# Reshaping a nanobody against a bacterial DUF2384 domain-containing protein

Our target was a bacterial DUF2384 domain-containing protein: MANIDVPASAFTDTAEFIDTARKGVAGKVVKQAVDVFGQRELFVRLVGVSSANLHRVYQRKALGPTQSEALLDVLRVFSRASTALGGLDVAREWLDTPLPALGGERPLELCDTFGGRRLVRDAIARIEYGEFP

Our starting binder was this nanobody: QVQLVESGGGLVQAGGSLRLSCAASGYTSRIIGMGWYRQAPGKERELVAGIRFAGSRKYYADSVKGRFTISRDNAKNTVYLQMNSLKPEDTAVYYCAAMTFNGGKFDYWGQGTQVTVSS

This is the structural model for those sequences.
Amino acid sequence: MANIDVPASAFTDTAEFIDTARKGVAGKVVKQAVDVFGQRELFVRLVGVSSANLHRVYQRKALGPTQSEALLDVLRVFSRASTALGGLDVAREWLDTPLPALGGERPLELCDTFGGRRLVRDAIARIEYGEFP
Amino acid sequence: QVQLVESGGGLVQAGGSLRLSCAASGYTSRIIGMGWYRQAPGKERELVAGIRFAGSRKYYADSVKGRFTISRDNAKNTVYLQMNSLKPEDTAVYYCAAMTFNGGKFDYWGQGTQVTVSS
């Protein structure tokens, strides 16, 4: 993920994902994610602060393990969407588009919870393995 | 909405070649893949070739591998099917189809173009 300071191996290696979450992701990664994807209010909900306090999160040396795991999981979903759709620009548009497969919800609206991200992953899989691989 | 227009069909002798074109117009920014289906009289429609725009991944039915090539003009939302070494068994109506990021299924279809391969 360009311009986001998380090693790509943290998204593909389960042990490294877990270790990174337990050690804590730096708060600057939240700012980087907002800069890359927009969608500031998603990250507000994801880290569990007020909108006015998000900049304080940016300054933390490490997020708590729960916040870090959630942030890494969202970034992993967004990375998978980008690969499946052919780039970051089309993925950003997809994340913000109401989809019939999601009951008219936008994928980004579902990404603040684990269950919602599972639904978004299912939608990505339908794209990846639809009419032909 | 997306509109698909096929061209390039016709009559050709066995062993000959044809190139089909499919131009997509309308709201094309969300197209993530395109493909060609064919349907012969009395037969079910079959996927002949497909291309995913992500990574330019290609699919071919076994019956056409090595003879047909799908390609894309990245600038024009146009895909081509180069059909070489044509056989009478390739005679069919060929349909262009497109999938958008709403799902992994072909949601948009052209009207079809006839390909007839004479022996």

Let's look at the site. The nanobody's F101 lay against a largely helical patch, the target's V90, E93, W94 and T97. Its R52, Y59 and M99 gathered around the target's C-terminal stretch, I127 to P133. Numbering is sequential along each chain and follows no antibody scheme.

Every structure and binding effect here was computed, and none was measured. Each mutant was compared with the best design so far, which we'll call the reference.

## R52L

The binder's R52 hydrogen-bonded to the backbone of target I127 and F132. Owing to R52L, the modelled complex weakened greatly. Leucine touched target Y129, G130 and F132, but its side chain cannot donate hydrogen bonds, which probably explained the loss.

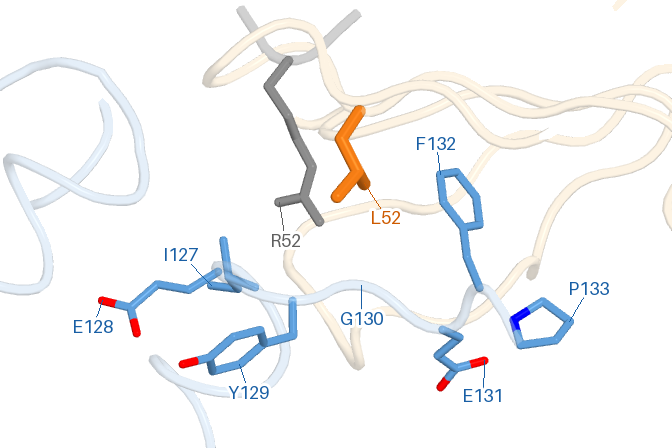
R52L beside target I127 to P133, with the old side chain gray, the new one orange and target residues blue. Each close-up shows one of several predicted models, with close polar atoms joined by dashes; the text counts only contacts that most of the models share.

## R52Y and K105Y

This mutant replaced the same arginine along with K105, which grazed target E131. It was predicted to lose affinity. Y52 bonded to the backbone of target G130, while Y105 found no lasting partner. A hydroxyl may have been a poor substitute for arginine's branched donor group.

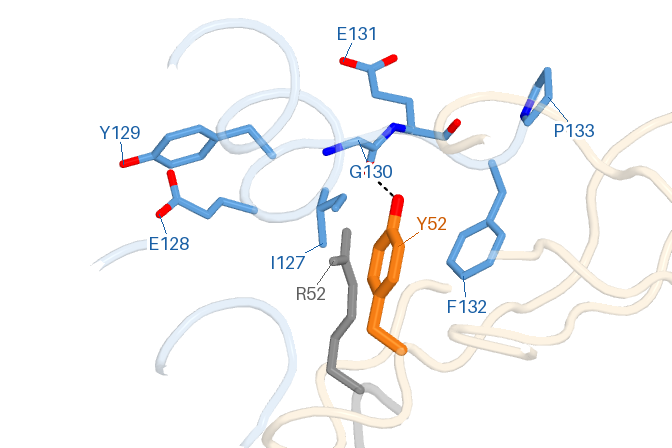
R52Y beside target I127 to P133.

## N102E

In CDR3, N102 brushed target L99 and P100. The affinity forecast for N102E was about level with the reference. Glutamate rested against target L99 without forming a salt bridge, and the swap was dropped.

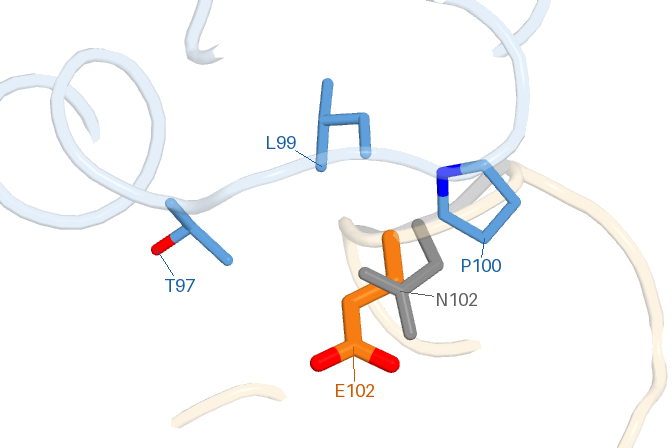
N102E with target T97, L99 and P100.

## S29D and Y59A

The binder's S29 skimmed target E93, and Y59 leaned on target F132. The double mutant was a worse predicted binder than the reference. D29 had no steady contact, while A59 still reached F132. Either the lost ring or an acid near E93 could have been responsible.

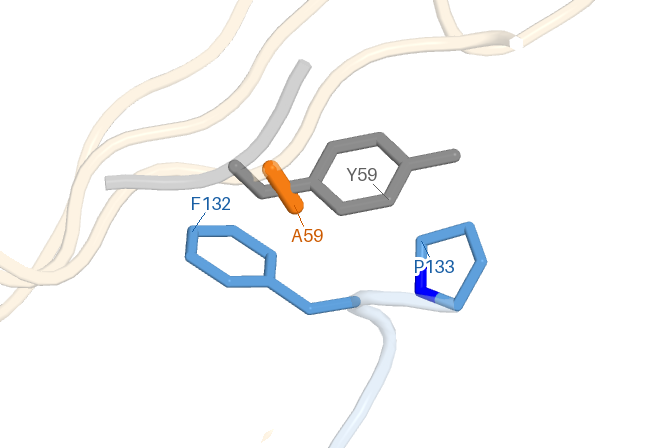
Y59A with target F132 and P133.

## K58T and K105E

Of these two binder lysines, K58 had no lasting target contact and K105 grazed target E131. With both swaps present, modelled binding appeared enhanced, and this became the reference.

The pose shifted. T58 stayed clear, E105 brushed target P133, and R52 gained bonds to the backbone of target R126 and G130. Binder Y37 traded its bond with target E131 for one with P133's backbone. Less positive charge near an acidic tail may have helped, though neither swap was tested alone.

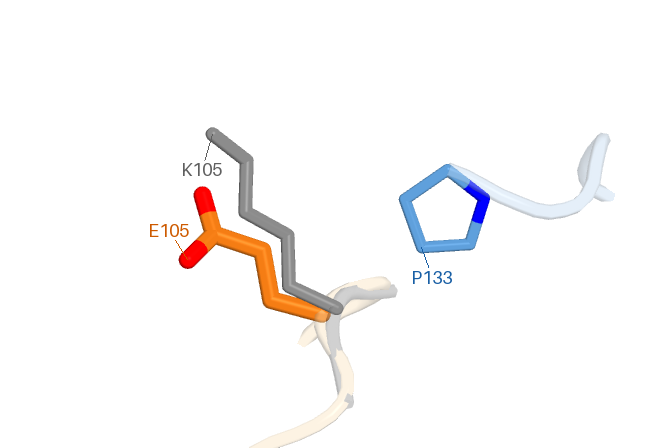
K105E near target P133, with the old binder laid onto the new pose.

## R30Y and R52S

The binder's R30 formed a salt bridge with target E93, and R52 now held the backbone of target R126, G130 and E131. In silico, swapping both lowered affinity sharply. The mutant could not be placed reliably, so we have no new contacts to read. Losing polar anchors on both parts of the site was a plausible cause.

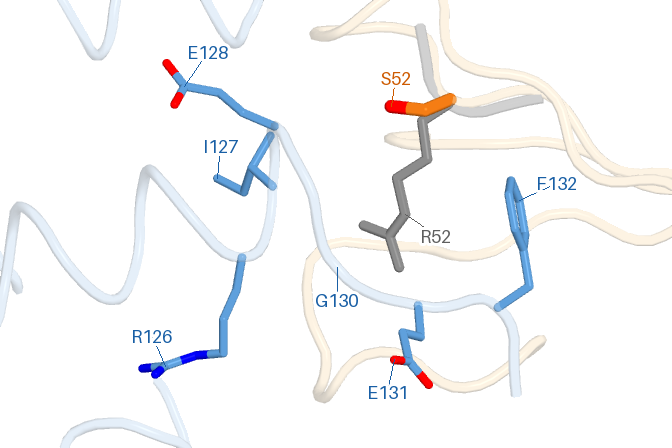
R52S laid onto the earlier design's pose, near target R126, G130, E131 and F132.

## G55S

In CDR2, G55 made no steady contact with the target. With G55S, the predicted complex strengthened, and the swap was carried forward. Serine hydrogen-bonded to the backbone of target E128 and nestled against Y129, probably extending the loop's grip for very little added bulk.

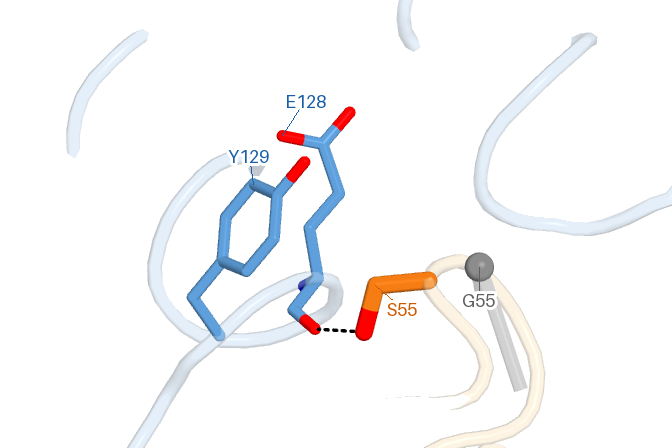
G55S with target E128 and Y129.

## R30H

Back to the binder's R30 and its salt bridge with target E93. The R30H mutant was expected to keep about the same affinity, so the reference stood. Histidine hydrogen-bonded to E93, suggesting that a polar partner was enough.

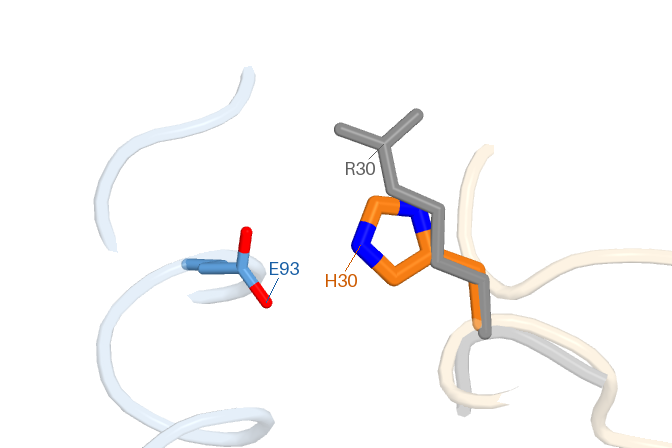
R30H with target E93.

## R52F and F101V

The binder's R52 gripped the tail's backbone, while F101 sat against target L85, V90, E93, W94 and T97. The affinity forecast for this pair was a steep decline. No trustworthy pose emerged. Phenylalanine lacks arginine's donors and valine is far smaller than the ring it replaced, so both may have contributed.

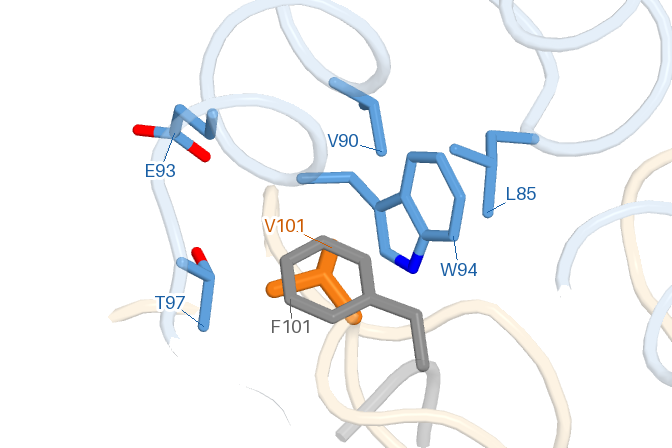
F101V with target L85, V90, E93, W94 and T97.

## R52Y and Y59L

Here the backbone-binding R52 changed together with Y59, and both had touched target F132. Against this target, the mutant was a far worse binder in the prediction. Both new residues still met F132, but Y52 bonded only to target G130. That again pointed toward lost backbone bonds, although leucine's share was unresolved.

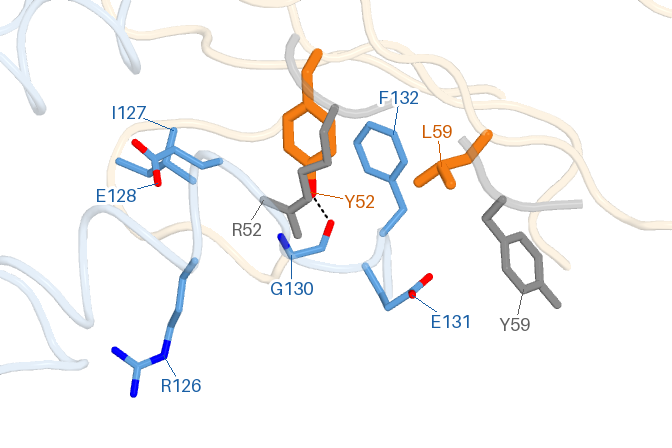
R52Y and Y59L with target R126, G130, E131 and F132.

## G50S

The binder's G50 only just reached target F132. In the presence of G50S, computed binding appeared diminished. Serine pressed against F132, while binder L47 and Y59 lost their contacts with it. Glycine had probably left room for the target's ring.

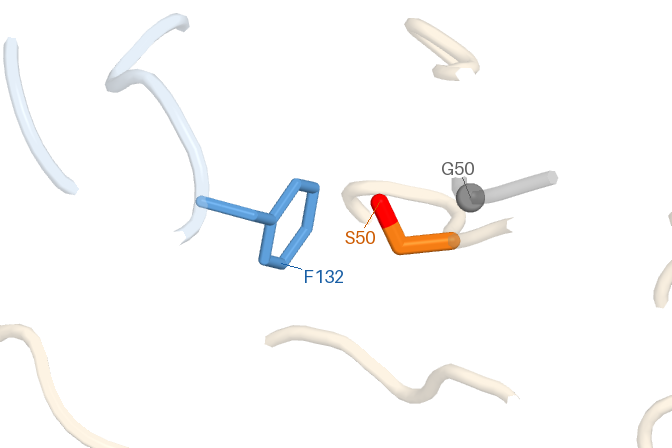
G50S with target F132.

## F101L

The binder's F101 spanned the helical patch, from target L85 to T97. In silico, F101L alone cut affinity greatly. Leucine kept target L85, V90 and W94 but lost E93 and T97. Being hydrophobic was apparently insufficient without the ring's breadth.

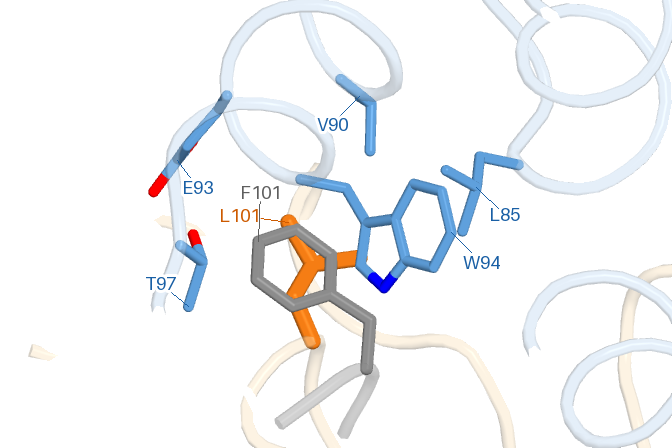
F101L with target L85, V90, E93, W94 and T97.

## Y59K

The binder's Y59 rested on target F132. With Y59K, the modelled complex held about as before, and the reference kept its tyrosine. Lysine still lay along F132 and added a salt bridge to target E131, which may have compensated for the ring.

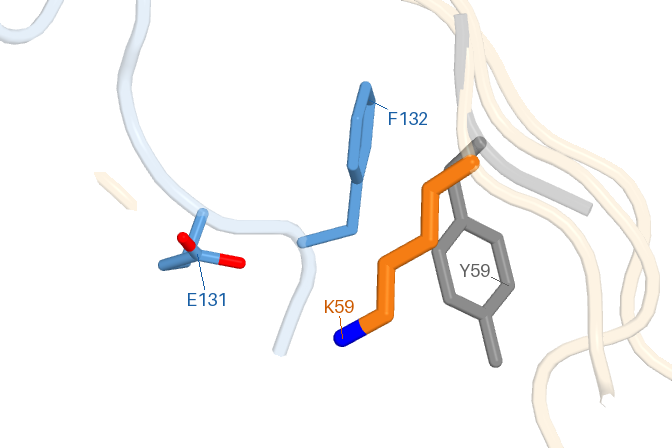
Y59K with target E131 and F132.

## G50K

Now back to the binder's G50, at the edge of target F132. The G50K mutant was predicted to lose a great deal of affinity. Lysine bonded to the backbone of target E131, but the pose shifted, breaking binder contacts from Y37 to P133, L47 to F132 and R52 to R126. Its bulk likely displaced the tail.

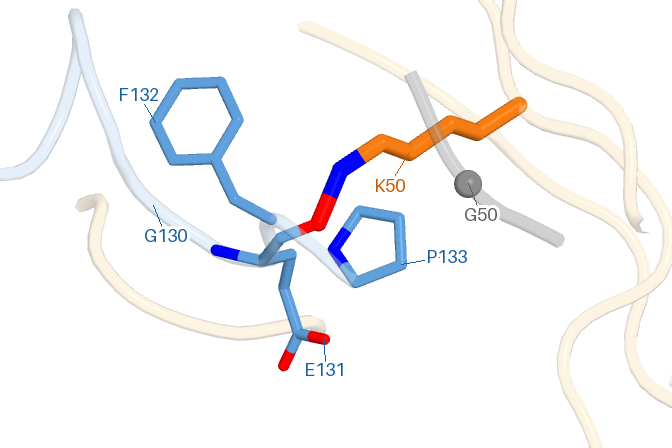
G50K with target G130 to P133.

## N102K and F106V

In CDR3, N102 lightly touched target T97, L99 and P100, while F106 lay against target F132 and P133. The forecast was an improvement in affinity, and both swaps entered the reference.

K102 settled against target T97, and V106 merely grazed P133. Binder Y59 gained bonds to the backbone of target Y129 and G130. Perhaps the smaller valine let the tail settle toward CDR2, but we can't credit either swap alone.

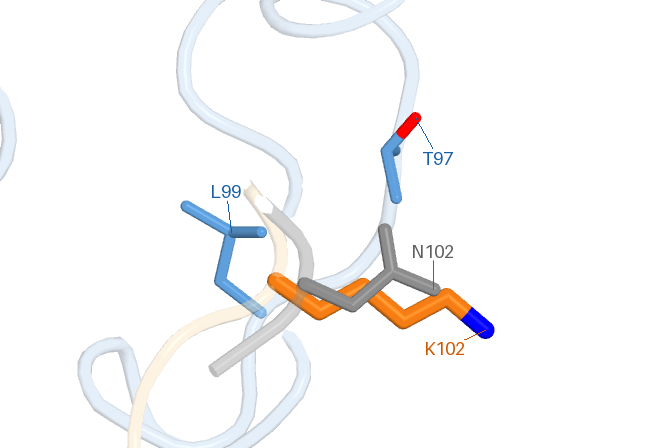
N102K with target T97 and L99.

## G50S and M99Y

The binder's G50 skimmed target F132, and M99 supported both F132 and P133. This mutant was a much worse predicted binder than the reference. Y99 kept methionine's partners, while S50 met F132 and binder L47 again lost it. Crowding seemed likely, given serine's earlier result, and tyrosine may have added to it.

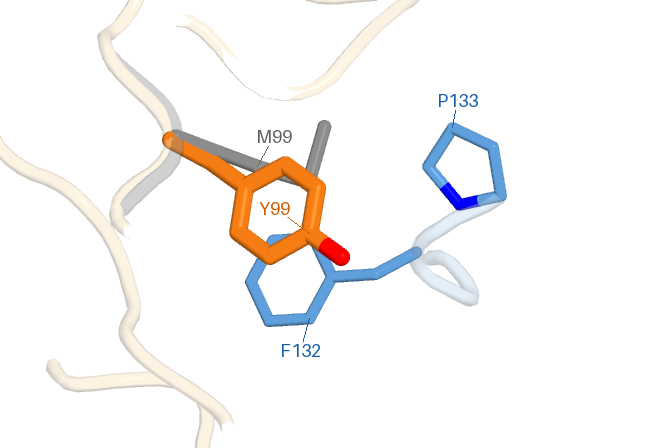
M99Y with target F132 and P133.

## F101W and E105R

The binder's F101 covered the helical patch, its backbone bonded to target W94, while E105 brushed target P133. With both swaps present, predicted binding appeared weaker. W101 lost that bond and the contact with target T97, and R105 still only brushed P133. An oversized ring, the restored positive charge or both could have been responsible.

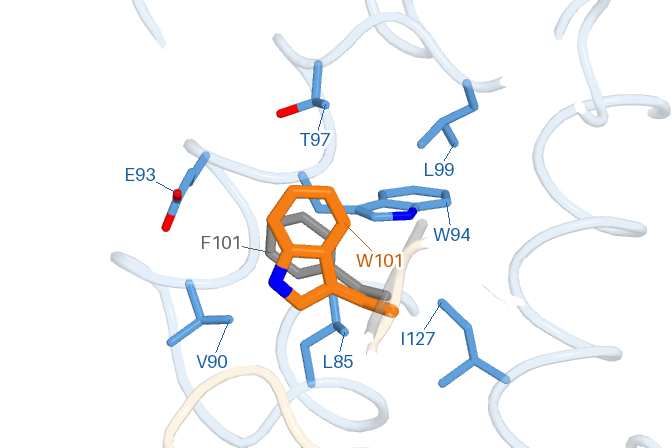
F101W with target L85, V90, E93, W94 and T97.

## What this target wants from a binder

The best design carried G55S, K58T, N102K, F106V and K105E: QVQLVESGGGLVQAGGSLRLSCAASGYTSRIIGMGWYRQAPGKERELVAGIRFASSRTYYADSVKGRFTISRDNAKNTVYLQMNSLKPEDTAVYYCAAMTFKGGEVDYWGQGTQVTVSS

It was predicted to bind far better than the starting nanobody, and its interface was modelled with confidence.

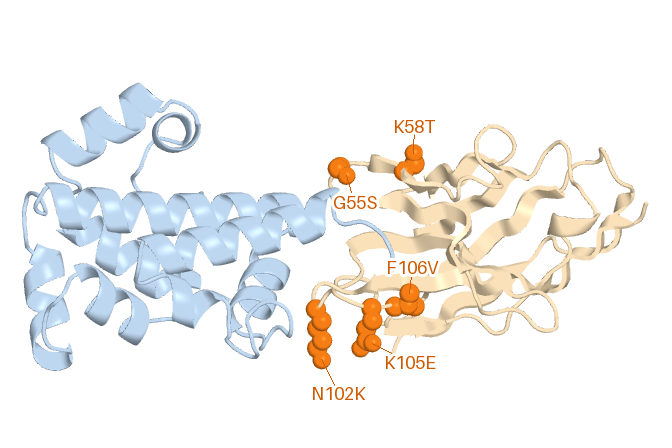
The whole final complex, target pale blue and binder pale orange, with side chains that differ from the start as orange spheres.

So what should we take away? The predictions favored two anchors on the binder: arginine at 52, donating hydrogen bonds to the target's C-terminal backbone, and phenylalanine at 101, covering the helical patch. Every mutant that replaced either fared worse.

Around target F132, they favored glycine at binder position 50, leaving room beside L47 and M99, and a long side chain at 59, either tyrosine or lysine. A small donor, serine, helped at 55, and either arginine or histidine at 30 served target E93. T58 with E105, and K102 with V106, were supported only as pairs.

The modelled results argued against filling position 50, resizing the ring at 101 or giving up arginine's donors at 52. A new contact was of little use when it came at the cost of those already holding the target's tail.